Biochemist: The target is a polymerase beta nucleotidyltransferase domain-containing protein from Ectothiorhodospiraceae: MILEMSDSPLATLLRTRLAEQDAVIAAYLFGSHARGEAGPDSDIDLAVLTTEPMSRSLLDPLARLEMDLSDTPGRRVDLVDLHSAPPDLVHRILRDGHLLLDRDPDRRAVFEVAARNAYFDVLPYLQEYRRGARSH

The starting binder is a nanobody, numbered sequentially along its chain: QVQLVESGGGLVQAGGSLRLSCAASGIPLRFYPMAWYRQDPGKQRALVARISRGGRTNYDDSVKGRFTISRDNAKNTVHLQMNSLKPEDTAVYYCNADPGGDGDDYWGQGTQVTVSS

Predicted structure:
């Protein structure tokens, strides 16, 4: 459950490269790699929490980091900025993802509380939507 | 409020083509893997095609070479181009957005595709 990929060469490589980026304070592996369902061609899904939202130009800093991370493992890396991600996705990343980097535990905890609150704000609407969709 | 709305279904003769569209509101599709499923009467929904956040596609063997899934993140839409249709493709088709593998997916209402011989 916790740190399921902590000893893998991939996790070590990603952690090392993410740690080179001063703005990244936490990072999570999620998606098929985190669930153990990845195939040979599966993208690597990473979520990052940064010191500031990458709002000036998401294309420049996120795209550059994504390219740099993809070069090292020889696989495509898809980055998600946790500041901009929808509450349902953030909730799933925090619940099911594997923490790769935690440079500032206090700021990460503040973010996680805020994310939990944002998720609970939308949860009743999500539950009603899901009940309707299942009744087909 | 999250809503996925399918369109483009209908009645078509075998060998024909249809293009299904899925328009989303309330969620930005760029963050989610997307898929099309279909459901025969009295059966469970079955995967037809999947497209990752980055655009990588995967197809059920029964539709490979005939169907193409695509996404347009700027318009917040997903499409299924269905060529060389067969009567066996008759089903209700559903758009799906998957935030993660625990069954809390977003689903559309479905669109009927009927292929006559």
């Amino acid at each position: 459950m916790i740190l399921e990929m902590s000893d893998s060469p991939l996790a070590t490589l990603l952690r090392t490269r993410l740690a080179e980026q001063d703005a990244v304070i936490a990072a999570y592996l999620f998606g098929s790699h985190a669930r153990g369902e990845a195939g040979p061609d599966s993208d690597i899904d990473l979520a990052v929490l940064t010191t500031e939202p990458m709002s000036r130009s998401l294309l420049d800093p996120l795209a550059r980091l994504e390219m740099d991370l993809s070069d090292t493992p020889g696989r495509r890396v898809d980055l998600v900025d946790l500041h901009s991600a929808p509450p349902d996705l953030v909730h799933r990343i925090l619940r099911d993802g594997h923490l790769l980097l935690d440079r500032d535990p206090d700021r990460r905890a503040v973010f996680e509380v805020a994310a939990r609150n944002a998720y609970f704000d939308v949860l009743p609407y999500l539950q009603e939507y899901r009940r309707g969709a299942r009744s087909h | 409020q999250v809503q996925l709305v399918e369109s483009g279904g209908g009645l078509v003769q075998a060998g024909g083509s249809l293009r299904l569209s899925c328009a989303a509101s309330g969620i930005p599709l760029r963050f989610y893997p997307m898929a099309w499923y279909r459901q025969d009467p009295g059966k469970q929904r079955a995967l037809v095609a999947r497209i990752s956040r980055g655009g990588r596609t995967n197809y059920d063997d029964s539709v490979k070479g005939r169907f193409t899934i695509s996404r347009d993140n700027a318009k917040n839409t997903v499409h299924l181009q269905m060529n060389s249709l067969k009567p066996e493709d008759t089903a209700v088709y559903y758009c799906n957005a998957d935030p993660g593998g625990d069954g809390d997916d977003y689903w559309g209402q479905g669109t009927q595709v009927t292929v006559s011989s």

How does it sit?

Structural biologist: Its CDR1 lies over the target's Pro86, CDR2 meets the acidic Asp43 and Asp45, and CDR3 reaches the helices carrying Arg92 and Tyr129. Every structure and binding outcome here is a computer prediction, not a measurement.

Biochemist: In CDR1, Tyr32 packs against the target's Pro86 and Asp88 and hydrogen-bonds to the latter. Assume glutamine in place of Tyr32. Is binding predicted to drop?

Structural biologist: Yes, sharply, and no reliable pose emerges. Glutamine can hydrogen-bond, but probably cannot replace a flat ring lying against proline.

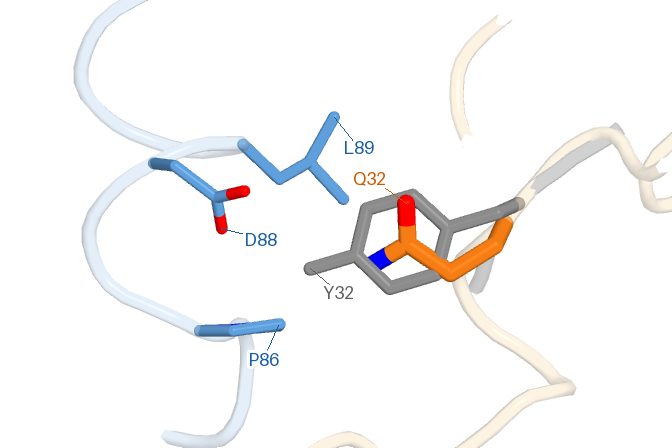
Glutamine in place of Tyr32 near the target's Pro86, Asp88 and Leu89, with the old side chain gray, the new one orange and target residues blue. Here and below, any dashes link polar atoms that lie close in one sampled model; the discussion ignores those that don't recur across predictions.

Biochemist: Next door, Phe31 rests on the target's Val80, Ala85, Pro86 and Leu89. Is methionine in place of Phe31 predicted to bind worse than the parent sequence?

Structural biologist: Yes, worse, with no dependable placement. Methionine suits a greasy patch chemically, so the trouble may be its shape or flexibility.

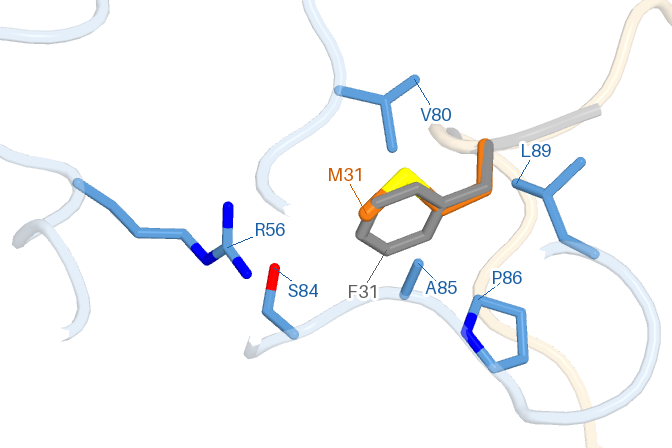
Methionine in place of Phe31, with the target's Val80, Ala85, Pro86 and Leu89.

Biochemist: This round combines serine in place of Phe31 with, in CDR2, asparagine in place of Ser52 and tyrosine in place of Arg56. Ser52 grazes the target's Asp43, while the binder's Arg56 salt-bridges it and contacts Asp41 and Ser42. Is the predicted effect on affinity positive, negative or null?

Structural biologist: Positive, so this becomes the parent sequence. Ser31 keeps only the target's Pro86, Asn52 hydrogen-bonds to Asp43 and packs against Asp78, and Tyr56 lies against Arg76. The binder's Arg53 leaves the target's Phe30 and gains a salt bridge to Asp78, while the binder's Tyr32 and Gly54 lose their hydrogen bonds. A better fit to the acidic patch may outweigh the losses, but no single substitution can take the credit.

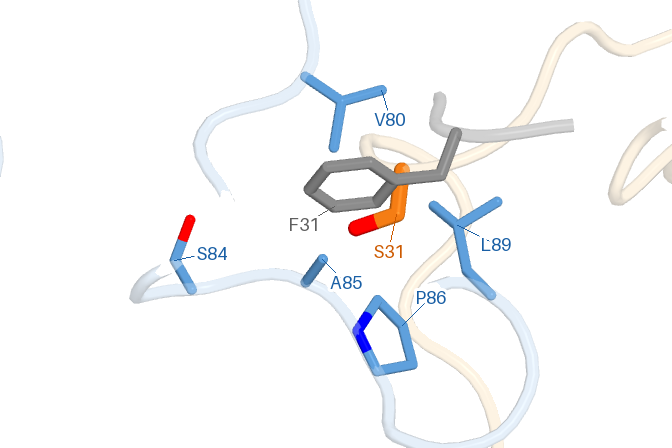
Serine in place of Phe31, with the target's Val80, Ala85, Pro86 and Leu89.

Biochemist: Tyr32 now touches just the target's Pro86. Is lysine in place of Tyr32 a predicted upgrade or downgrade?

Structural biologist: A large downgrade, without a convincing pose. Lysine might seem suited to the target's nearby Asp88, but again the ring appears to matter.

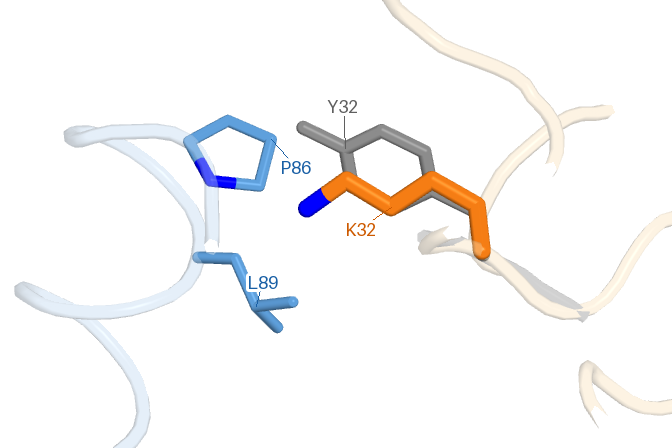
Lysine in place of Tyr32, laid onto the earlier pose beside the target's Pro86 and Leu89.

Biochemist: The binder's Arg53 salt-bridges the target's Asp45 and Asp78 and packs against Val80. Tell me whether lysine in place of Arg53 leaves predicted binding better or worse.

Structural biologist: Far worse, and the placement becomes uncertain. The charge is unchanged, so spanning those carboxylates probably takes arginine's broad guanidinium group.

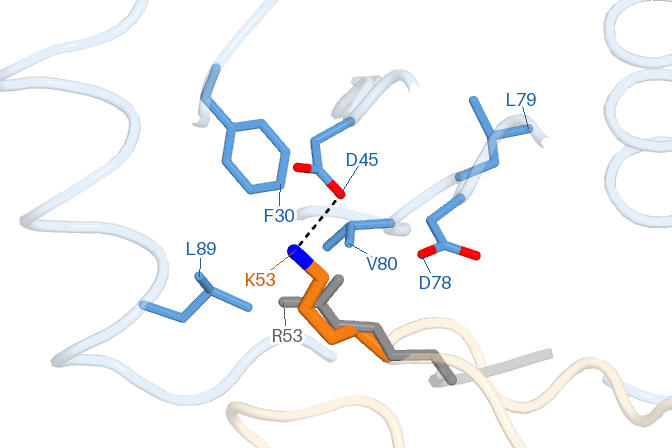
Lysine in place of Arg53, with the target's Asp45, Asp78 and Val80.

Biochemist: In CDR3, Asp104 hydrogen-bonds through its backbone to the target's Arg92. Is predicted binding lost with tyrosine in place of Asp104?

Structural biologist: No, it stays about level, and the parent sequence stands. The backbone bond survives, suggesting the carboxylate is dispensable at this stage.

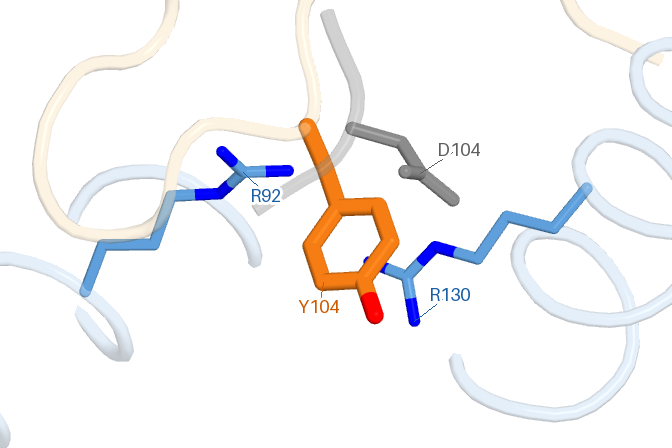
Tyrosine in place of Asp104, with the target's Arg92 and Arg130.

Biochemist: The backbone of the binder's Asp102 bonds to the target's Arg95 and Asp96. Suppose we have phenylalanine in place of Asp102. Is binding expected to fall?

Structural biologist: Yes, steeply, with no trustworthy pose. Backbone bonds alone don't explain that, but a bulky hydrophobic ring may be unwelcome in such charged surroundings.

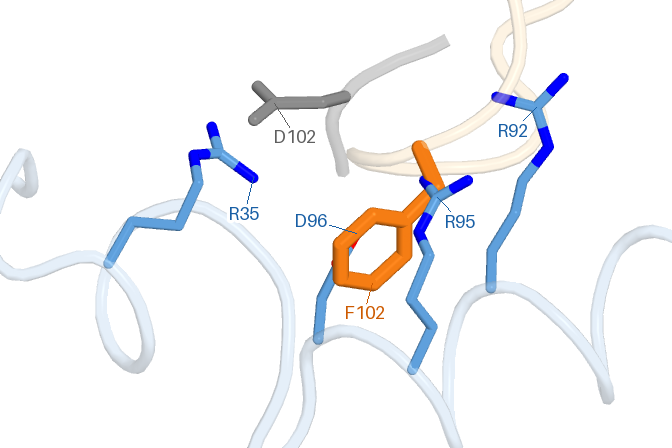
Phenylalanine in place of Asp102, laid onto the earlier pose near the target's Arg92, Arg95 and Asp96.

Biochemist: Back to Asp104 and its backbone bond to the target's Arg92. Does valine in place of Asp104 bind worse than the parent sequence in the predictions?

Structural biologist: Yes, worse, although the bond remains, so the contacts offer no explanation. Since tyrosine is tolerated, valine's branching next to the backbone is a likelier cause than lost charge.

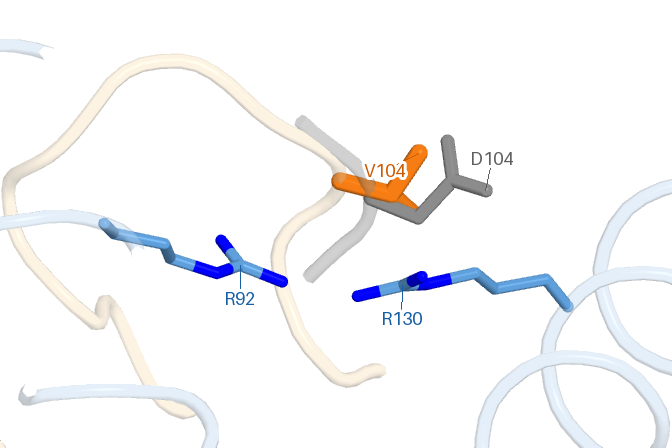
Valine in place of Asp104, with the target's Arg92 and Arg130.

Biochemist: In CDR2, Arg50 forms a salt bridge with the target's Asp43. With histidine in place of Arg50, is the computed effect positive, negative or null?

Structural biologist: Strongly negative, and the binder finds no settled position. Histidine is shorter and mostly neutral, so it presumably cannot keep that bridge.

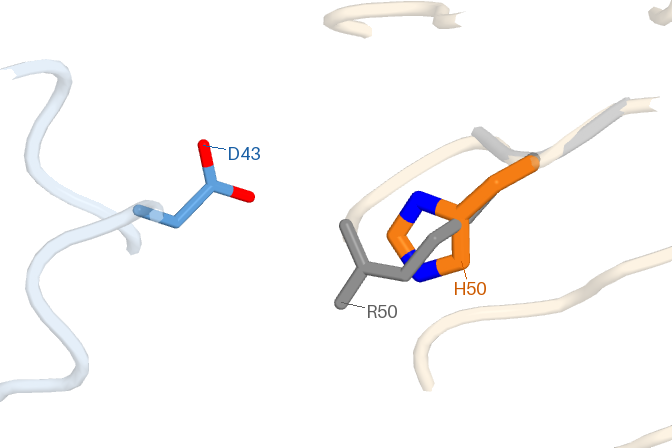
Histidine in place of Arg50, laid onto the earlier pose beside the target's Asp43.

Biochemist: Now take lysine in place of Arg50, asparagine in place of Asp104 and tryptophan in place of Tyr106. Arg50 holds the target's Asp43, Asp104 bonds to Arg92, and Tyr106 hydrogen-bonds to Asp88 and packs against Tyr129. Predicted upgrade or downgrade?

Structural biologist: A downgrade. Lys50 makes no lasting contact, and Trp106 packs against the target's Asp88 and Tyr129 without the hydrogen bond. Asn104 keeps its backbone bond and adds a bond to the target's Arg134, while the binder's Tyr32 gains Leu89 and Asp102 bridges to Arg92. The lost polar anchors may outweigh these gains, though the substitutions cannot be judged separately.

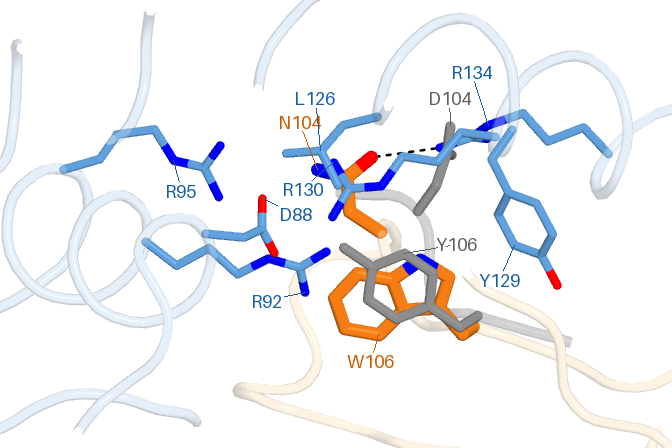
Tryptophan in place of Tyr106 and asparagine in place of Asp104, with the target's Asp88, Arg92, Tyr129 and Arg134.

Biochemist: The binder's Ser31 touches the target's Pro86. Does tyrosine in place of Ser31 leave modelled binding better or worse?

Structural biologist: Much worse, with no credible pose. Phenylalanine fits here in the starting design, so perhaps the altered CDR2 contacts leave less room, or the extra hydroxyl suits the greasy patch poorly.

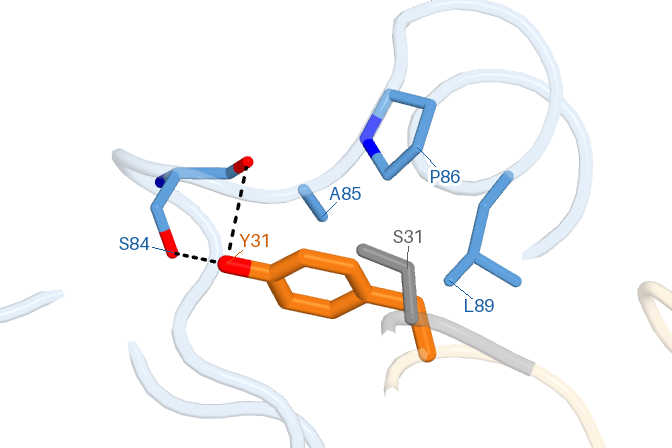
Tyrosine in place of Ser31, with the target's Ala85, Pro86 and Leu89.

Biochemist: In CDR3, Asp105 only brushes the target's Tyr129. Is predicted binding lost with tyrosine in place of Asp105?

Structural biologist: Yes, it declines heavily, and the pose is unreliable. So faint a contact can't account for that; the aspartate may help shape the loop.

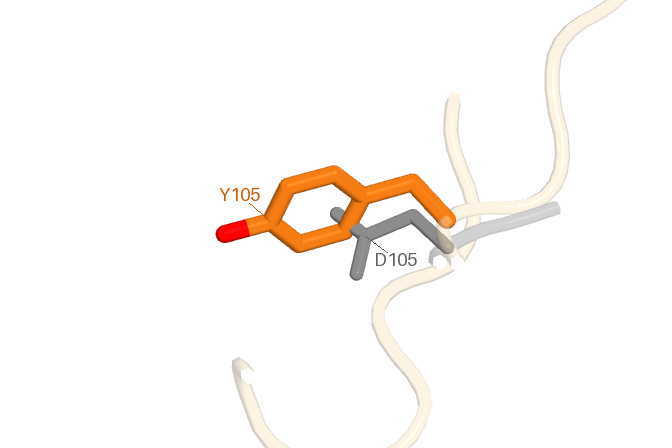
Tyrosine in place of Asp105, with no target residue close enough to be drawn.

Biochemist: In the same loop, Gly103 skims the target's Arg92 and Arg95. Assume proline in place of Gly103. Is binding predicted to drop?

Structural biologist: No, it's predicted to rise, and we have a new parent sequence. Pro103's backbone hydrogen-bonds to the target's Arg130. The binder's Asp104 now packs against Arg92 and salt-bridges Arg95, and its Tyr32 regains the bond to Asp88. Proline plausibly stiffens the loop in a shape that faces the arginines.

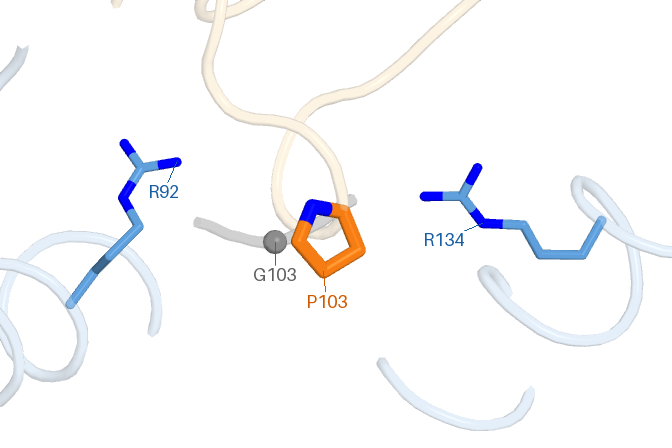
Proline in place of Gly103, with the target's Arg92 and Arg134.

Biochemist: So Tyr32 rests on the target's Pro86 and bonds to Asp88. Is serine in place of Tyr32 expected to bind worse than the parent sequence?

Structural biologist: Yes, far worse, and no clear pose forms. Serine keeps a hydroxyl but, like glutamine and lysine, lacks the ring that seems to seat this loop.

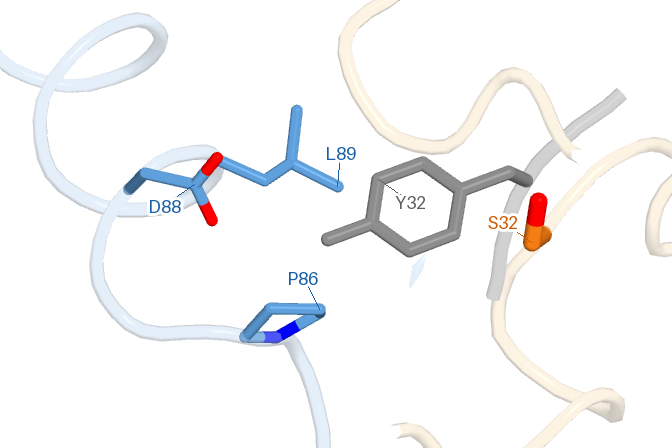
Serine in place of Tyr32, with the target's Pro86, Asp88 and Leu89.

Biochemist: In CDR3, Pro99 currently makes no persistent target contact. Is the predicted effect of leucine in place of Pro99 positive, negative or null?

Structural biologist: Positive, and it is carried forward. Leu99 packs against the target's Asp88, Leu89 and Arg92, and its backbone bonds to Arg92. The binder's Tyr32 adds packing on Asp88, and Tyr106 on Leu126. Leucine probably fills space along the helix that proline leaves empty.

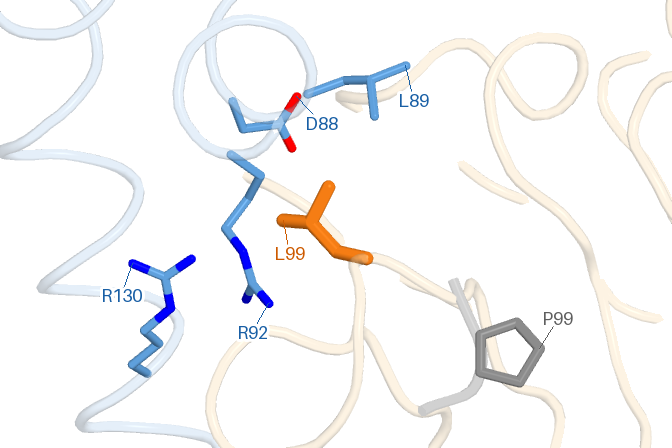
Leucine in place of Pro99, with the old binder laid onto the new pose near the target's Asp88, Leu89 and Arg92.

Biochemist: Which design comes out best overall?

Structural biologist: That last one, carrying Ser31, Asn52, Tyr56, Leu99 and Pro103. It is predicted to bind far better than the start, with a confidently modelled interface. Its sequence is: QVQLVESGGGLVQAGGSLRLSCAASGIPLRSYPMAWYRQDPGKQRALVARINRGGYTNYDDSVKGRFTISRDNAKNTVHLQMNSLKPEDTAVYYCNADLGGDPDDYWGQGTQVTVSS

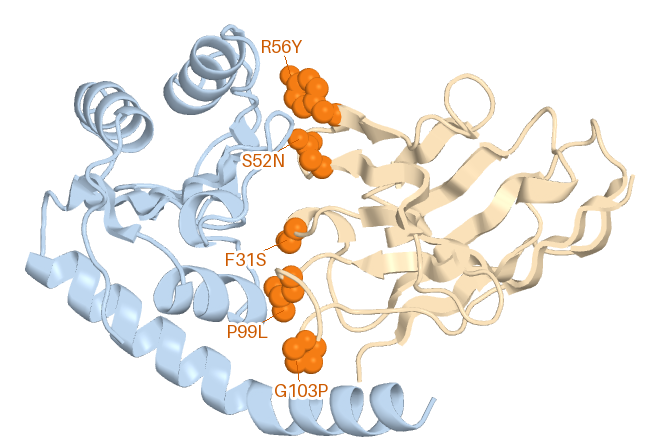
The whole final complex, with the target pale blue, the binder pale orange and side chains that differ from the start as orange spheres.

Biochemist: What does this target want from a binder?

Structural biologist: At the target's acidic patch, the predictions favor arginines: Arg50 for Asp43, and Arg53 for Asp45 and Asp78. Asn52 and Tyr56 accompany them, along with the small Ser31, though these are supported only as a set. Around the target's Pro86, Asp88 and Leu89, they favor Tyr32's ring and hydroxyl and a hydrophobic Leu99. The binder's Tyr106 links Asp88 to Leu126 and Tyr129, with framework Val2 and Trp107 also meeting Tyr129. Facing the target's Arg92, Arg95 and Arg130, they favor an acidic CDR3 with Pro103, where Asp104 ends up making the salt bridges.

They disfavor replacing the binder's Arg50 or Arg53 with other basic residues, removing the ring at 32, methionine or tyrosine at 31, valine at 104, and aromatics at 102 or 105. The binder's Arg30 also remains close to the target's Arg56, a like-charge pairing whose cost is untested.